A binder for this site on a glutathione S-transferase from Solanaceae faces a problem of mixed chemistry. It has to cover a largely nonpolar helical surface, rich in alanine, while also satisfying nearby loops that expose backbone groups, hydroxyls and charges of both signs.

Target sequence: MEDVKLLGTKESIFTQRIIWALKLKGICYEFIEQDFSSRSSPLLVKLNPVYNKVPVIVHDGKSLAESLVILEYIEETWPLINPLFPLDPFQRASTRFWARFVDGKFYEAAKKAFFSSGETKAEGVESVVEGLHLLEGQIIGKKFFGGEKIGYLDIITGWIAYWFQYIEEIGEFKAMDSTKYPCLHAWINNFIQLPIIKQSLPTPDVVKSVFRGFKDAAALADAN

Starting binder, an 85-residue minibinder: GPKTLAERIRDAVKKFLDKHENSDDKDDLAALENFSPLLYIILFYLYDDGDSDDDDDDDDEKEIQKELIELRERLQKIKERIRSS

All structures and binding effects described here were computed, and none of the binders was made or tested.

In the starting model, the binder's first helix lay against target residues Ala217 to Asn224. Its second helix ran from that surface toward the target's Phe36, the following loop reached the target's Val54 and Ser67, and its third helix made mostly polar contacts. Each trial was compared with the current lead, initially this starting design.

## Trial 1: Leu5 and Tyr47

L5F/Y47N was predicted to weaken binding and was not kept. In the first helix, Leu5 had rested on the target's Ala218, whereas Phe5 reached Phe115, Phe214 and Ala217. In the second, Asn47 preserved Tyr47's backbone pairing with the target's Val54 and its contacts with Phe36 and Leu44, but hydrogen-bonded to the backbone of target Asn52 instead of packing against that residue. The binder's Gln65 also lost its hydrogen bond to Asn52. Either replacement could have been responsible.

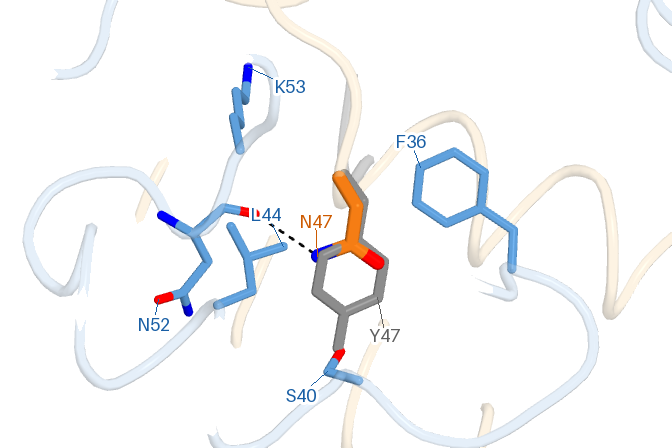
Y47N near target Phe36, Leu44 and Asn52, with the old side chain in gray, the new one in orange and target residues in blue. Dashes in these pictures mark polar contacts in a single prediction; the discussion ignores those that don't recur across predictions.

## Trial 2: Leu46

L46Y gave a large predicted loss. Leu46, in the second helix, had hydrogen-bonded through its backbone to the target's Lys53. Tyrosine could in principle make the same bond, so that contact did not explain the result. The larger ring may have been hard to accommodate, but the variant had no reliable pose to inspect.

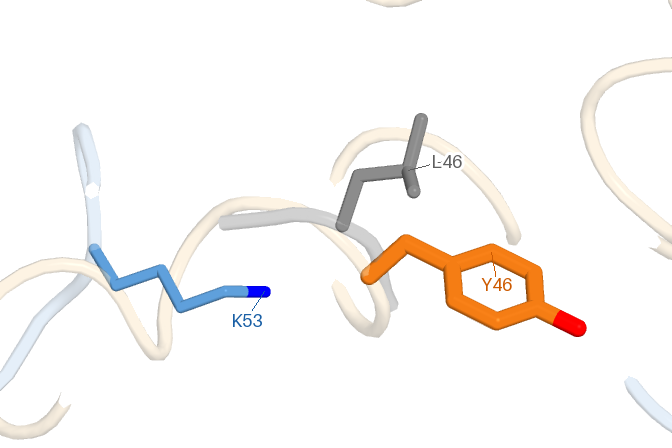
L46Y laid onto the earlier design's pose, beside target Lys53.

## Trial 3: Arg8 and Phe35

With R8E/F35Y, the modelled interface deteriorated severely, and no trustworthy arrangement emerged. The binder's Arg8 had lain against target Ala221 and formed a salt bridge with Asp222, while its Phe35 had touched Leu220. Glutamate would turn that attraction into repulsion, and tyrosine would add a hydroxyl near a nonpolar contact. Their separate costs could not be resolved.

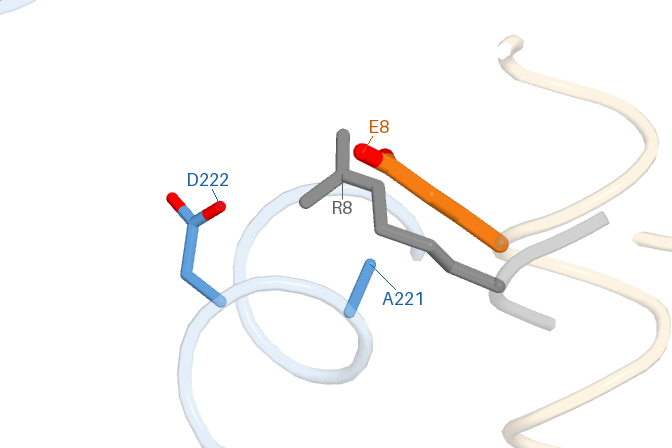
R8E superimposed on the earlier design's pose, with target Ala221 and Asp222.

## Trial 4: Arg72

R72K left predicted binding essentially unchanged, and the lead kept arginine. From the third helix, Arg72 had hydrogen-bonded to the backbone of target Phe36 and Ser38, whereas Lys72 only grazed Ser37. Those bonds apparently contributed little overall, perhaps because water can satisfy an exposed loop equally well.

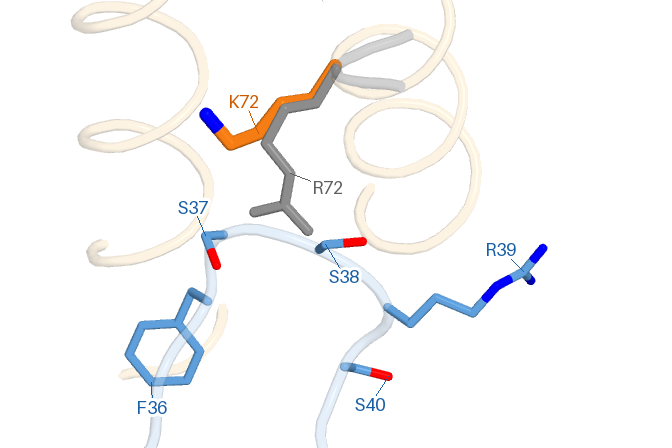
R72K beside the target segment from Phe36 to Ser40.

## Trial 5: Phe35 and Leu46

F35Y/L46F was computed to be unfavorable. The binder's Tyr35 still met target Leu220, and Phe46 retained the backbone bond to Lys53 while gaining a contact with Phe115. Elsewhere, however, the binder's Ile9, Tyr47 and Asp58 lost contact with target Leu220, Leu44 and Tyr51, respectively. The added bulk may have shifted the binder, and the pair was dropped.

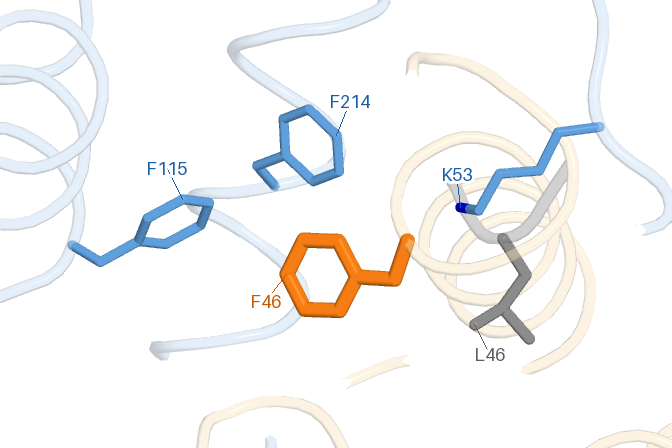
L46F with target Lys53, Phe115 and Phe214.

## Trial 6: Phe35

F35R made the binder much less likely to bind, by the model, which could no longer place it with confidence. Phe35 had offered the target's Leu220 a nonpolar ring. Arginine brought a charge that leucine cannot complement, a plausible reason for the loss, although an effect on the binder's own fold was also possible.

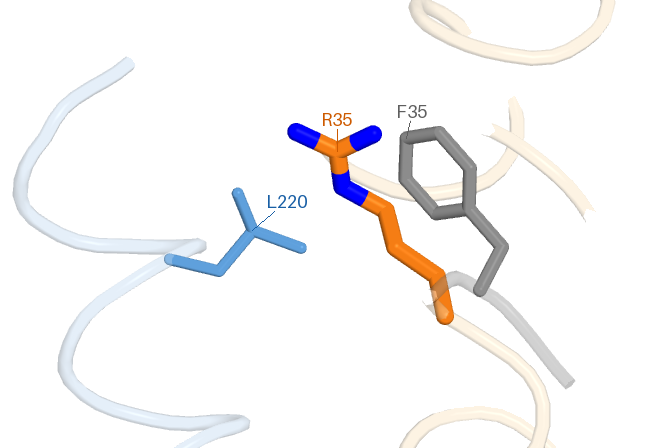
F35R next to target Leu220.

## Trial 7: Tyr47

For Y47D, the predicted loss was large and the binding pose uncertain. The binder's Tyr47 had nestled against target Phe36, Leu44 and Asn52 while pairing with the backbone of Val54. Aspartate is short and costly to remove from water, so it probably suited these partly nonpolar surroundings poorly. The neutral Asn47 had at least retained a pose in trial 1.

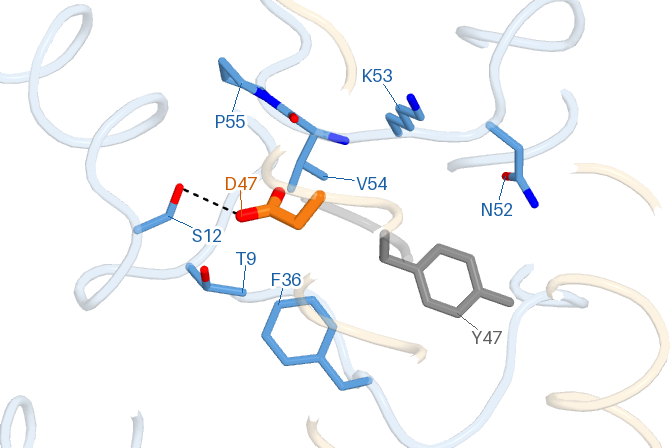
Y47D among target residues including Phe36, Asn52, Lys53 and Val54.

## Trial 8: Leu43

L43K was predicted to weaken binding sharply, leaving no dependable model of the complex. Leu43, in the second helix, had only brushed the target's Phe36, too slight a contact to explain the effect. The leucine may have supported the binder's own packing, or the lysine's charge may have been unwelcome near the interface.

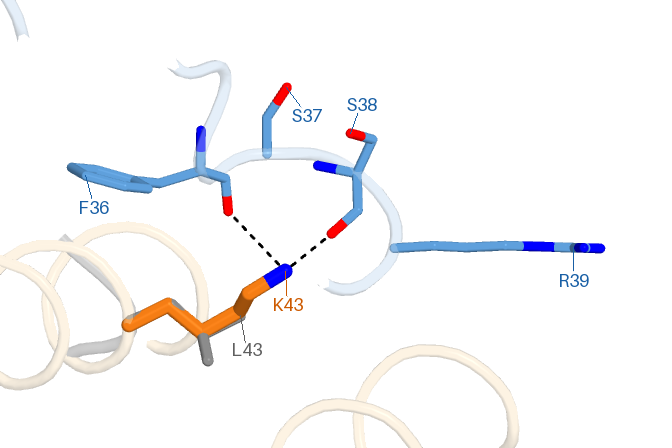
L43K alongside target Phe36, Ser37, Ser38 and Arg39.

## Trial 9: Leu5 and Phe44

L5D/F44Y was computed to be strongly unfavorable, with no convincing pose. The binder's Phe44 had sat among target Thr9, Glu11, Ser12, Phe36, Val210 and Phe214, where an extra hydroxyl might not fit. Asp5, meanwhile, replaced a nonpolar contact on the target's Ala218 with a charge. Either change, or both, could have caused the loss.

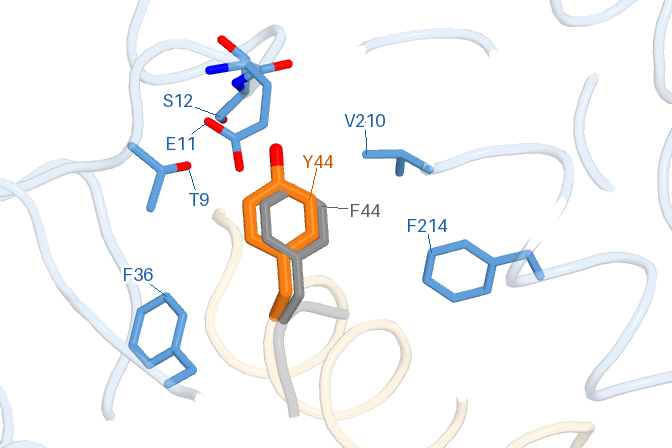
F44Y surrounded by target Thr9, Glu11, Ser12, Phe36, Val210 and Phe214.

## Trial 10: Arg8 and Glu61

The modelled interface deteriorated with R8E/E61F. The binder's Glu8 still touched target Ala221 but now faced the like charge of Asp222. In the third helix, Phe61 lay against target Lys53 without the salt bridge Glu61 had made, and the binder's Leu46 lost its backbone bond to that lysine. New contacts, including a hydrogen bond from binder Lys15 to target Asn224, apparently did not make up for the lost charge pairing. The starting design remained the current lead.

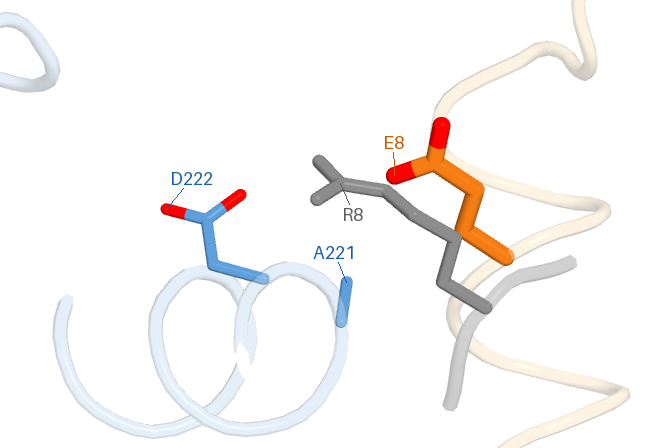
R8E facing target Ala221 and Asp222.

## Trial 11: Asp49 and Ser52

D49E/S52N produced a predicted gain and became the current lead. Both replacements lay in the binder's loop. Glu49 kept Asp49's contact with target Phe14, its backbone pairing with Val54 and its hydrogen bonds to Ser67, while trading packing on Pro55 for packing on Glu66 and Ser67. The binder's new Asn52 still touched target Lys53 but gave up the serine's contact with Tyr51 and hydrogen bond to Glu66.

Glutamate's longer reach may have fitted the site better, even though it lay near the like charges of both Glu66 and Asp103 on the target. The contacts offered no clear explanation, and neither replacement could be credited alone.

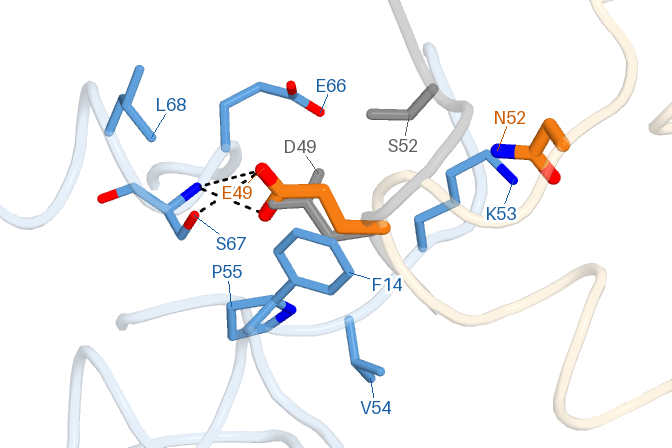
D49E/S52N with target residues including Phe14, Lys53, Val54, Glu66 and Ser67.

## Trial 12: Ile9

I9L was predicted to strengthen binding and was carried forward. In the first helix, Ile9 had touched target Ala217 and Leu220, whereas Leu9 touched Ala217 and Ala221. Neighboring contacts shifted too: the binder's Ala12 reached Leu220 and its Leu43 settled against Phe36, while its Leu5 and Leu38 drew away from Ala218 and Leu220, respectively. Leucine branches farther from the backbone and favors helices more than isoleucine does, which may have seated this helix better on the target's small alanines.

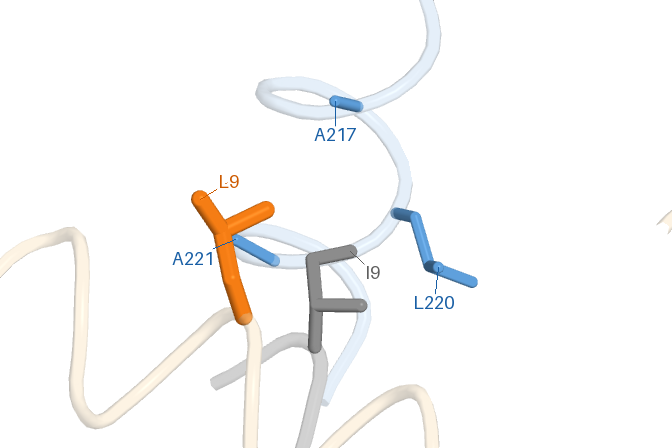
I9L against target Ala217, Leu220 and Ala221.

## Trial 13: Arg8 and Leu46

A large predicted loss followed R8Y/L46E, and the model found no credible placement. The binder's Tyr8 could not reproduce the salt bridge to target Asp222. Glu46 might have paired with target Lys53, but it also put a charge where the binder had carried a nonpolar side chain. The blame could not be divided between them.

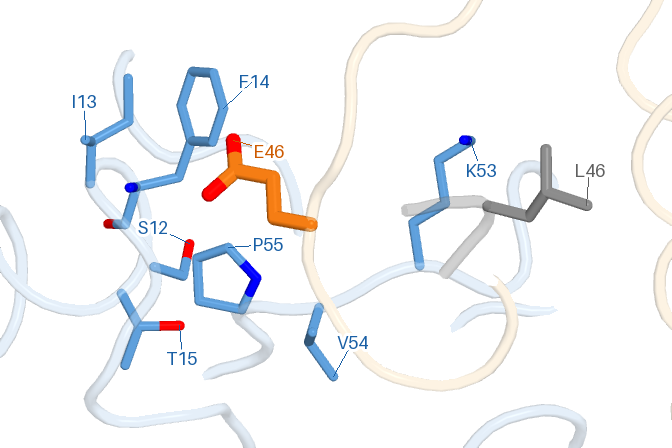
L46E overlaid on the earlier design's pose, near target residues including Phe14, Lys53 and Val54.

## Trial 14: Leu5 and Phe44

With L5Y/F44M, the modelled interface improved, and this variant became the current lead. The binder's Leu5 had by then only skimmed target Ala221. Tyr5 lay across Ala218 and Ala221 and hydrogen-bonded to the backbone of Ala218. At binder position 44, methionine kept the contacts with target Glu11, Phe36 and Val210 but gave up Thr9, Ser12 and Phe214. Tyrosine may have secured the first helix, and flexible methionine may have eased a tight fit, but neither was tried alone.

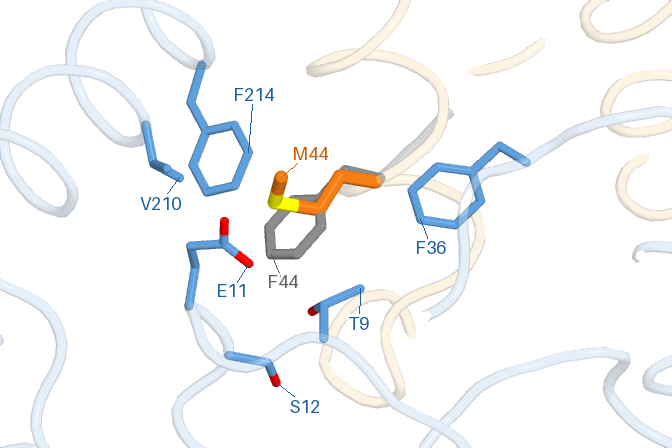
M44 replacing Phe44 (F44M) amid target Thr9, Glu11, Ser12, Phe36, Val210 and Phe214.

## Trial 15: Leu46

L46Y, made in the current lead, was computed to be unfavorable and was not kept. Tyr46 maintained the backbone bond to target Lys53 but added no contact of its own. The binder's Leu9, Tyr40 and Met44 gained contacts with target Leu220, Glu11 and Phe214, respectively, while its Asp48 left Phe14. These shifts did not readily explain the loss, which was milder than in trial 2 but again suggested that leucine fitted better.

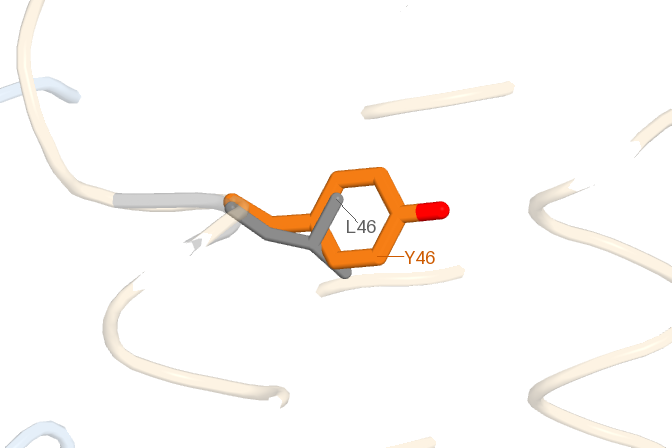
L46Y, with no target residue close enough to be drawn.

## Trial 16: Tyr5 and Leu9

Y5K/L9S left the binder far less likely to bind, by the model. The binder's Lys5 and Ser9 each made only glancing contact with target Ala221. Gone were the packing on Ala217 and Ala218, the hydrogen bond to Ala218, and the bond from binder Gln65 to the backbone of target Asn52. A charged side chain and a small polar one probably left the alanine patch poorly covered.

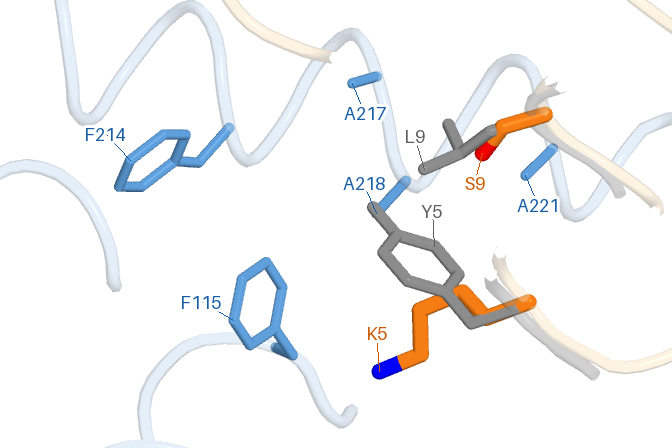
Y5K/L9S opposite target Phe115, Phe214, Ala217, Ala218 and Ala221.

## What the target wants

The best design came from trial 14 and carried L5Y/I9L/F44M/D49E/S52N. It had a confidently modelled interface and a large predicted gain over the start.

Final sequence: GPKTYAERLRDAVKKFLDKHENSDDKDDLAALENFSPLLYIILMYLYDEGDNDDDDDDDDEKEIQKELIELRERLQKIKERIRSS

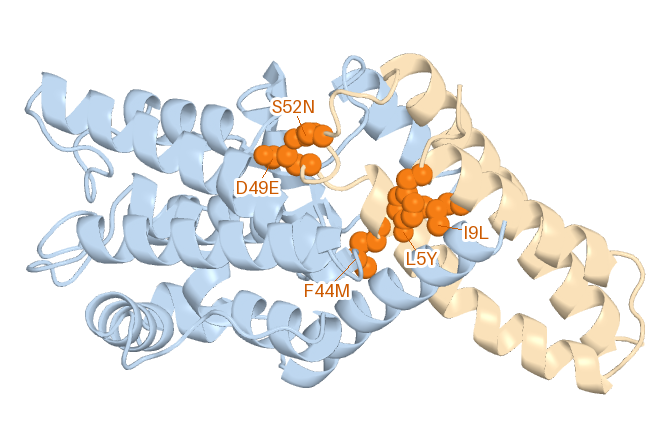
The whole final complex, with the target in pale blue, the binder in pale orange and the side chains that differ from the start as orange spheres.

The predictions favored nonpolar coverage of the target surface from Val210 to Ala221, supplied by binder Tyr5, Leu9 and Phe35, together with the unvaried Leu38, Ile41, Ile42 and Tyr45. Around the target's Phe36, they favored binder Leu43, Met44 and Tyr47, the last combining a large ring with backbone pairing to Val54.

Among polar contacts, the favored designs kept binder Arg8 opposite target Asp222 and binder Glu61 opposite Lys53. They also had binder Glu49 bonded to target Val54 and Ser67, accompanied by asparagine at binder position 52. The binder's Arg72 could become lysine with little predicted effect.

The predictions argued against charges at binder positions 35, 43 and 47, and against tyrosine in place of Leu46. Less certainly, since they came in pairs, they also disfavored a charge at position 5, serine at 9, tyrosine at 35 or 44, phenylalanine or glutamate at 46, and removal of the salt bridges at 8 and 61.